# Design review: an antibody Fv against a MerR family regulator

The target is a MerR family DNA-binding transcriptional regulator from Actinomycetes, or possibly one domain of it: MGEVMQIGEVATRTELSLRSLRHWEEVGLLKPSGRTEGGFRLYTEADVDKILVIRRMKPLGFSIDEMKAVMSDLEVLDDPATDAAGRAASRERLVAVESDAEERRARLARQLEMADEFIGLLSARRT

The starting design is an Fv made of VH and VL: VH: QVQLVQSGAEVKKPGASVKVSCKAFGYDFTNYAIHWVRQAPGQGLEWVGWIRPSKGNTNYAQKFQGRVTMTRDTSISTAYMELSRLRSDDTAVYYCARYRQLLGFFDIWGQGTMVTVSS VL: DIQMTQSPSSVSASVGDRVTIACRASESIGYALNWYQQRPGKAPQLLIYAARSLHSGVPSRFSGSGSGTDFTLTINSLQPEDFATYYCQQYRATPFTFGGGTKLEIK

Folding the sequences together gives this model.
Amino acid sequence: MGEVMQIGEVATRTELSLRSLRHWEEVGLLKPSGRTEGGFRLYTEADVDKILVIRRMKPLGFSIDEMKAVMSDLEVLDDPATDAAGRAASRERLVAVESDAEERRARLARQLEMADEFIGLLSARRT
Amino acid sequence: QVQLVQSGAEVKKPGASVKVSCKAFGYDFTNYAIHWVRQAPGQGLEWVGWIRPSKGNTNYAQKFQGRVTMTRDTSISTAYMELSRLRSDDTAVYYCARYRQLLGFFDIWGQGTMVTVSS
Amino acid sequence: DIQMTQSPSSVSASVGDRVTIACRASESIGYALNWYQQRPGKAPQLLIYAARSLHSGVPSRFSGSGSGTDFTLTINSLQPEDFATYYCQQYRATPFTFGGGTKLEIK
């Protein structure tokens, strides 16, 4: 039997707010694997893995719809029932996402450099 | 407490078969592939293959194709690797490991099973 | 198959040293590169995933860098518990393949 978690533990483990996790469910980006008899959301370790992938996309500035498309394609590649044509299509789209993600990472790296330069200017003027 | 517990050491003669077990604890066994990796004494790590417990589908390294069979019993959360027509260069520690497919790494390893093949 | 070449095969170092281990893939693997530590008689343990990301609970003195074909594991300020064998591993394509290992020994 696998461990299940409620949203509070998930928030702690993923370093995300409860509001973000609930919002992601509302917009269809995240779906808990189950619910208690009282209606509380239940998450598995597999659900946490999906949340961590989504969390990595957020700083890169992907939209909700873009993140949904990425998660859908990752699920296609993980599903042994998907035919070869479906896998190839998803793989091709994910190659394009990788290229886009690299461009977004480069912009963030540039912004970090600018921040470092500004902090350096402030430090130089402390005296 | 997530862990993988493997069966004990085996001593076999050339030409025999060995079946190593790997029991999962503390997580849903059907959610993750189990990979098998071996390490000959004093040598590096060599990937043998994987099984996905949900459907029982497998992928084997070409070197082992035709000699290895990976199976599972989901009712007891256990994966198996059977290696047939053993020879002395199959002497190794055999590890099972849980693969986090979406994250791309092995996060939990079994303790290893020493298989010794000698005449 | 994607071959992983690791260098050096061994390195002798003292507590407090900086050590760098190189790993080269025979073709581009993007960021699909992990680093594992193996202490004698133990199973491997994950250190770095996705070339650069520190696994939970791994000390910050470990870092990874690189992409494509050339990757580096760096240990800043070596500790006694770091004397072990280190393996890179690609997960771009099956069969997954490991570097030959780098044994880090006390000088």

Binding and the structures behind it are computed predictions here, with nothing measured experimentally. Numbering runs sequentially along each chain, and binder residues are marked VH or VL.

The site is mostly helical and rich in acidic residues. It includes the target's Glu45 to Arg56 stretch, Asp78 and the adjoining loop at Pro80 and Ala81, and a patch around Glu98, Glu102 and Arg105. VH faces the first two regions, while VL reaches Arg56 and the third. Each mutant is built on, and compared with, the best design so far, called the template.

## 1. VL Y31G

VL Y31G is predicted to weaken binding, and the starting design remains the template. This CDR-L1 tyrosine only grazes the target's Glu102 and Arg105, yet with glycine the complex cannot be modelled reliably. Such faint contacts explain little, though glycine may make the loop too flexible.

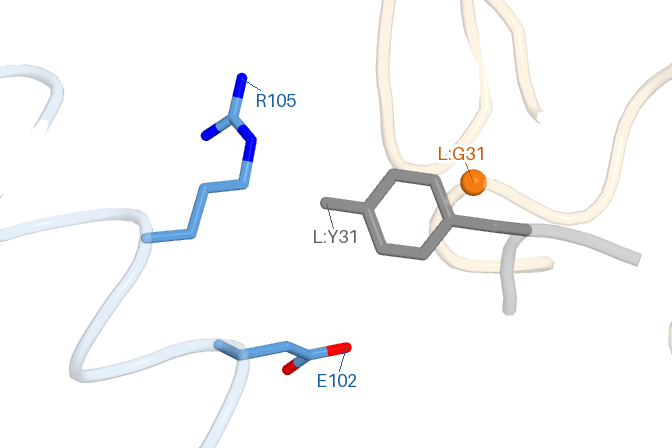
VL Y31G near target Glu102 and Arg105, with the old side chain in gray, the new residue in orange and target residues in blue. In every panel, a dashed line is a polar contact in that particular model; the text follows the consensus of the predictions, so the two can differ.

## 2. VH K55W

VH K55W is predicted to strengthen binding and enters the template. In CDR-H2, lysine hardly reaches the target's Pro80, whereas tryptophan rests against both Pro80 and Ala81. A broad aromatic ring probably suits this nonpolar stretch of loop better than a flexible, charged side chain.

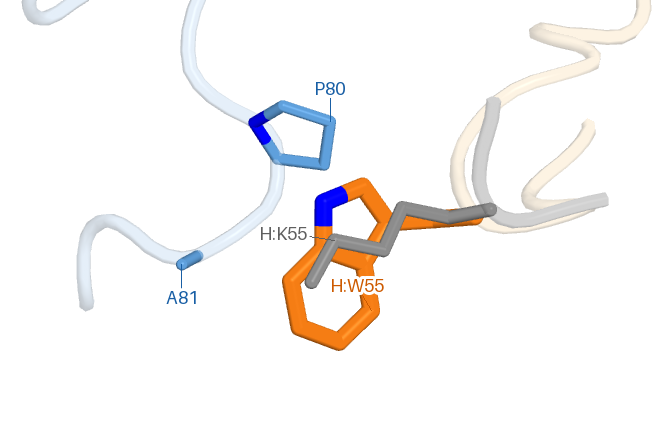
VH K55W beside target Pro80 and Ala81.

## 3. VH Y32I

VH Y32I is predicted to be damaging and is dropped. The CDR-H1 tyrosine lies against the target's Glu45 and hydrogen-bonds to Asp49 and the backbone of Glu45 and Ala46. Isoleucine, shorter and without a hydroxyl, keeps only a marginal contact with Glu45.

Glu45 also switches its salt bridge from VH Arg98 to VH Arg100, and VL Tyr31 loses its contacts with target Arg105. VH Tyr32 may therefore help position the wider interface.

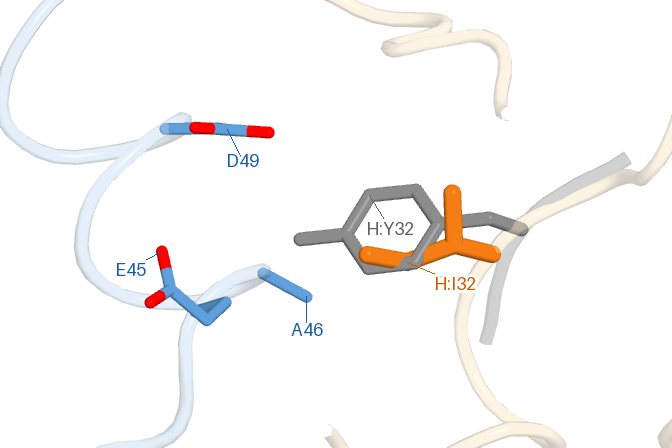
VH Y32I with target Glu45, Ala46 and Asp49.

## 4. VH R100M

VH R100M is predicted to weaken binding greatly, so arginine stays. In the template, this CDR-H3 residue forms a salt bridge with the target's Asp49. The mutant has no dependable modelled arrangement, but losing that charge pair is a plausible cause, since methionine is long and flexible but neutral.

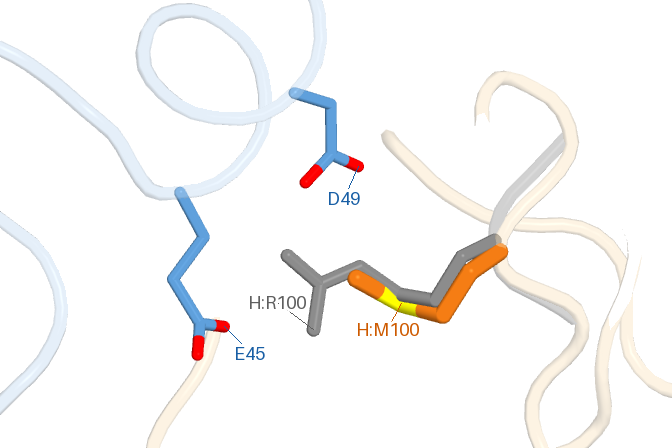
VH R100M laid onto the template's pose, near target Glu45 and Asp49.

## 5. VL Y31L

VL Y31L is predicted to be tolerated, with essentially no change, and is not carried forward. In the current template, tyrosine lies against the target's Arg105 and hydrogen-bonds to it. Leucine makes no consistent target contact, so those interactions appear dispensable. Taken with the glycine mutant, this suggests that side-chain bulk here mainly supports the loop.

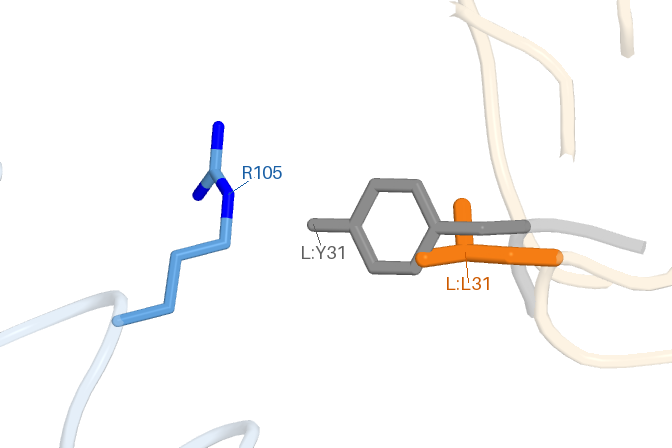
VL Y31L beside target Arg105.

## 6. VH D28I

VH D28I is predicted to be advantageous, and the mutant becomes the template. The CDR-H1 aspartate just brushes the target's Glu3, while isoleucine packs against Glu3 and Thr44. The gain may come from better packing, from removing a negative charge near a glutamate, or both. It comes even though VL Tyr31 no longer packs against target Arg105.

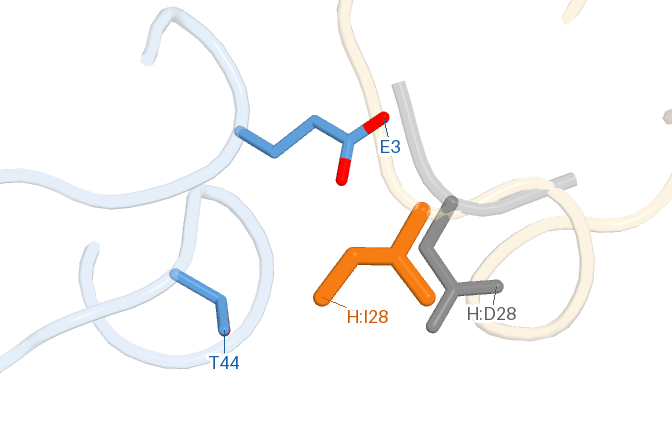
VH D28I with target Glu3 and Thr44.

## 7. VH W55K

VH W55K, a return to the starting residue, is predicted to weaken binding. Lysine still meets the target's Pro80 but gives up the packing that tryptophan makes with Ala81. This supports the value of covering both loop residues, and the template keeps tryptophan.

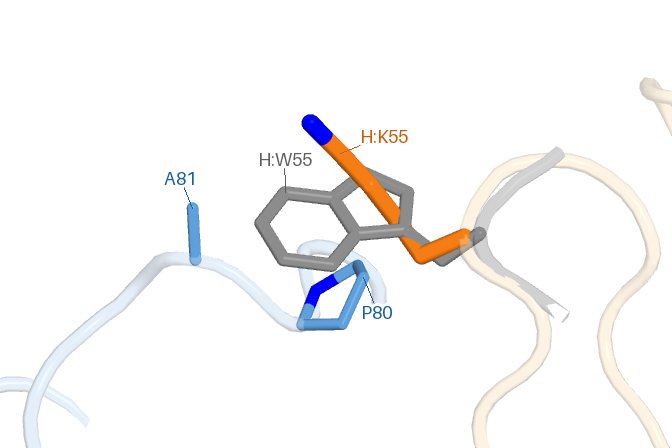
VH W55K beside target Pro80 and Ala81.

## 8. VH Q101S

VH Q101S is predicted to be severely damaging and is set aside. The CDR-H3 glutamine makes only light contact with the target's Asp78, whereas serine forms a hydrogen bond to it. The contacts do not explain the loss, a reminder that an added hydrogen bond need not improve a design.

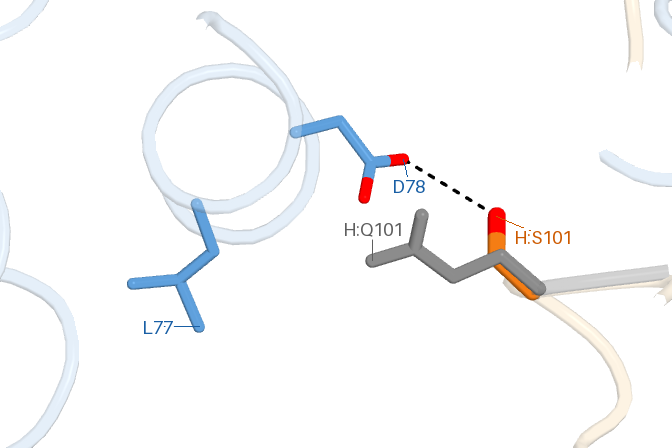
VH Q101S near target Leu77 and Asp78.

## 9. VH N31E + W55K + N57G

VH N31E + W55K + N57G is predicted to leave binding about the same, and the template stands. VH Glu31 keeps the asparagine's contact with target Ala46 and adds packing and a hydrogen bond to Thr44. Meanwhile, VH Lys55 only skims target Ala81, and VH Gly57 loses the asparagine's contact with Pro80.

Because W55K alone is predicted to be damaging, something here probably compensates. The new Thr44 contact is a candidate, but no mutant isolates it.

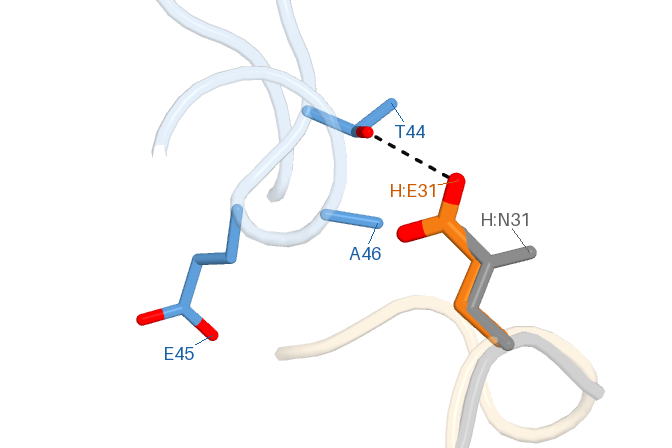
VH N31E with target Thr44, Glu45 and Ala46.

## 10. VH R52E + VH W55K + VL R92D

Together, VH R52E + VH W55K + VL R92D are predicted to weaken binding, and none is kept. VH Arg52 holds the target's Asp78 through a salt bridge and a backbone hydrogen bond, while glutamate merely lies against Pro80. VH Lys55 loses target Ala81, and VL Asp92 loses the arginine's salt bridge to Glu98.

Both charge reversals look unsuited to acidic partners, but their cost cannot be separated from that of W55K.

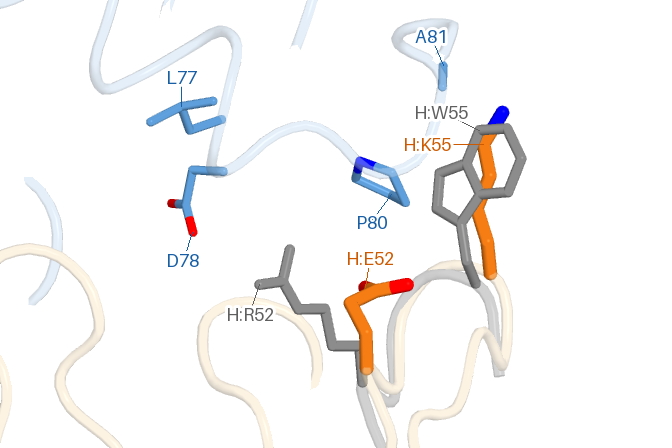
VH R52E + W55K near target Leu77, Asp78, Pro80 and Ala81.

## 11. VH Q101F

VH Q101F is predicted to be damaging, so glutamine remains. Phenylalanine replaces a faint contact with the target's Asp78 with packing against Leu77 and Asp78, while VH Asn31 loses its packing against target Ala46. Since a smaller polar residue and a larger nonpolar one both fare worse, the position may need glutamine's combination of length and polarity.

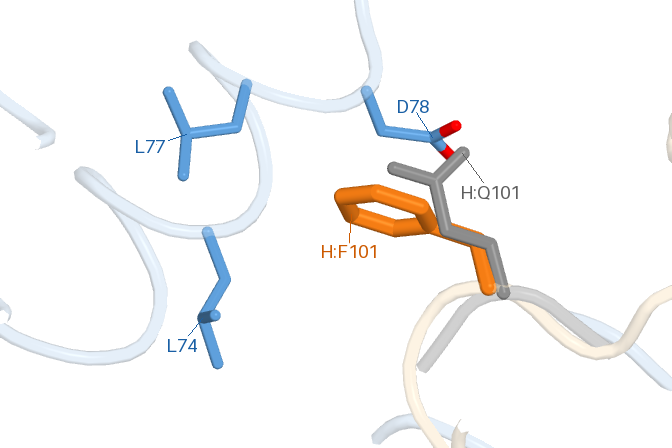
VH Q101F with target Leu74, Leu77 and Asp78.

## 12. VH R100F

VH R100F is predicted to weaken binding sharply and is discarded. Phenylalanine cannot reproduce the salt bridge to the target's Asp49, and the Fv's placement becomes uncertain. With both a flexible and an aromatic neutral replacement faring so poorly, arginine's charge is the likely requirement.

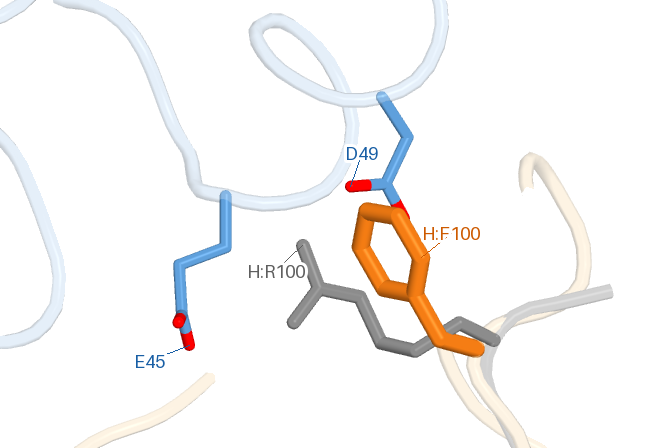
VH R100F laid onto the template's pose, beside target Glu45 and Asp49.

## 13. VH N57D + VH L103F + VL R52D

The combination VH N57D + VH L103F + VL R52D is predicted to be highly damaging, leaving the template unchanged. In the template, VH Asn57 touches target Pro80, VH Leu103 sits against Asp49 and Leu52, and VL Arg52 lies near the like-charged Arg105.

No trustworthy model of the mutant complex emerges. Phenylalanine might crowd the target helix and outweigh any relief of repulsion at Arg105, but the individual effects are unresolved.

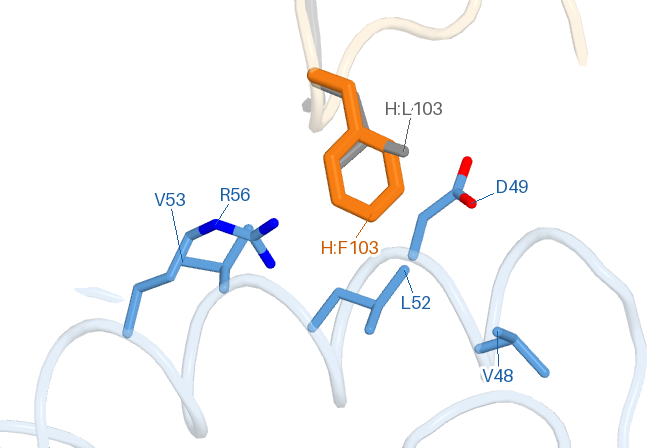
VH L103F laid onto the template's pose, with target Val48, Asp49, Leu52, Val53 and Arg56.

## 14. VH W55K + VH Q101F + VL R92D

VH W55K + VH Q101F + VL R92D is predicted to weaken binding and is not adopted. VH Phe101 again meets target Leu77 and Asp78, but VH Lys55 scarcely reaches Pro80 and Ala81, and the VL salt bridge to Glu98 disappears. Each VH mutation is unfavorable alone, so this mutant says little about VL Arg92.

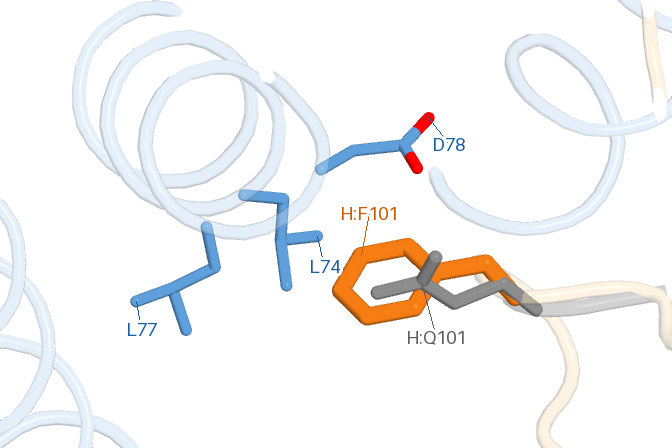
VH Q101F near target Leu74, Leu77 and Asp78.

## 15. VH Y32D + VH R98Y + VL R52K

VH Y32D + VH R98Y + VL R52K is predicted to weaken binding by a wide margin, and the template is retained. The mutations remove VH Tyr32, which bonds to and packs against target Glu45, Ala46 and Asp49, and VH Arg98, which pairs with Glu45. VL Lys52 preserves the positive charge that sits near target Arg105.

The new contacts cannot be assigned with confidence. Adding an acid and removing a base opposite an acidic helix is a plausible cause, though no single mutation can be blamed.

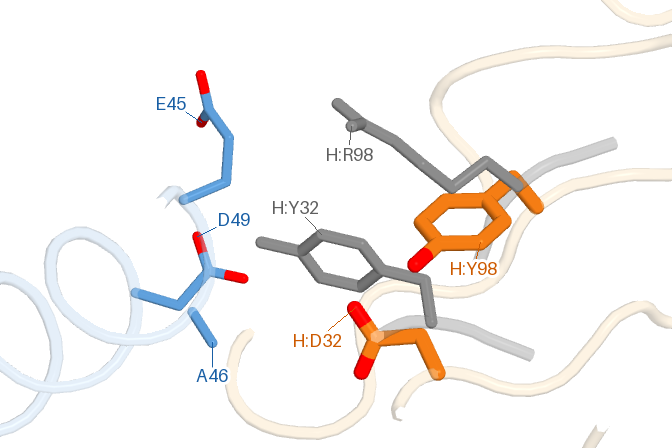
VH Y32D + R98Y with target Glu45, Ala46 and Asp49.

## 16. VH R52G + N57P + L103A

VH R52G + N57P + L103A is predicted to be very damaging and goes no further. It replaces the side chains that engage, respectively, the target's Asp78, its Pro80, and the helix surface at Asp49 and Leu52. The mutant cannot be placed reliably on the target. Lost contacts could be responsible, as could a CDR-H2 reshaped by glycine and proline.

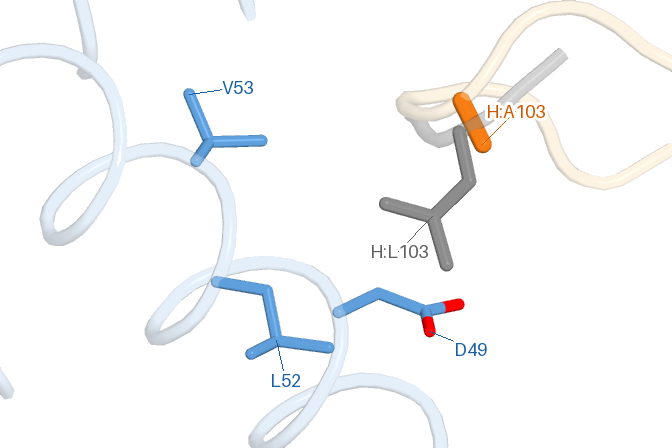
VH L103A beside target Asp49, Leu52 and Val53.

## 17. VH N31D + VH L102Y + VL Y49E

VH N31D + VH L102Y + VL Y49E is predicted to strengthen binding, and all three mutations join the template. VH Asp31 keeps the contact with target Ala46. Where VH Leu102 meets target Asp49, Lys50 and Leu74, tyrosine spans Lys50, Val53, Leu74, Glu75 and Asp78. In the VL framework, Glu49 replaces a hydrogen bond to target Arg56 with a salt bridge. VL Tyr31 also gains packing against target Glu102.

Broader packing and the new charge pair are both plausible contributors, but the credit belongs to the set.

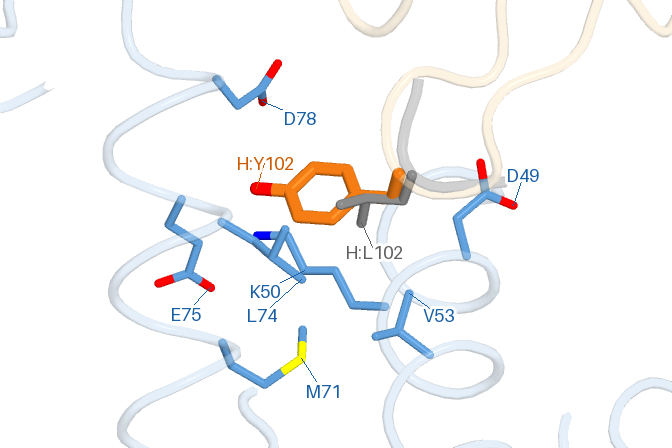
VH L102Y among target Asp49, Lys50, Val53, Met71, Leu74, Glu75 and Asp78.

## The best design

Mutant 17 is the best of the series and is predicted to bind far better than the starting design. It carries VH D28I + N31D + K55W + L102Y and VL Y49E.

Its sequence is: VH: QVQLVQSGAEVKKPGASVKVSCKAFGYIFTDYAIHWVRQAPGQGLEWVGWIRPSWGNTNYAQKFQGRVTMTRDTSISTAYMELSRLRSDDTAVYYCARYRQYLGFFDIWGQGTMVTVSS VL: DIQMTQSPSSVSASVGDRVTIACRASESIGYALNWYQQRPGKAPQLLIEAARSLHSGVPSRFSGSGSGTDFTLTINSLQPEDFATYYCQQYRATPFTFGGGTKLEIK

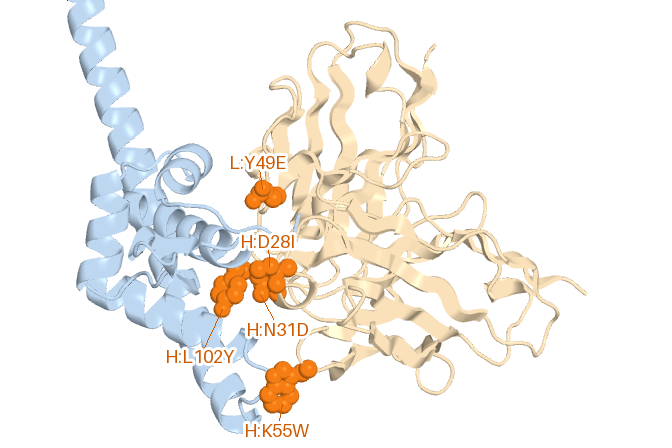
The whole final complex, with the target in pale blue, the binder in pale orange and side chains that differ from the start as orange spheres.

## What this target wants from a binder

The predictions favor a polar core on the target's acidic helix: tyrosine at VH 32, hydrogen-bonding to Asp49 and the nearby backbone, and arginine at VH 100, paired with Asp49. Glutamine is preferred at VH 101, beside target Asp78. Around this core, nonpolar side chains help, with VH Trp55 over target Pro80 and Ala81 and VH Ile28 against Thr44. Single mutations support each of these choices.

Other preferences rest on modelled contacts and combined mutations. Arginines at VH 52, VH 98 and VL 92 pair with target Asp78, Glu45 and Glu98, respectively, while VL Glu49 complements Arg56. VH Tyr102 bridges two helical stretches, and VH Leu103 fits against target Asp49 and Leu52. VL 31 accepts tyrosine or leucine.

The predictions argue against neutral hydrophobic residues at VH 100, loss of VH Tyr32, serine or phenylalanine at VH 101, lysine at VH 55 and glycine at VL 31. More tentatively, they disfavor acids directly opposite the target's carboxylates, and favor matching each charge to its local partner.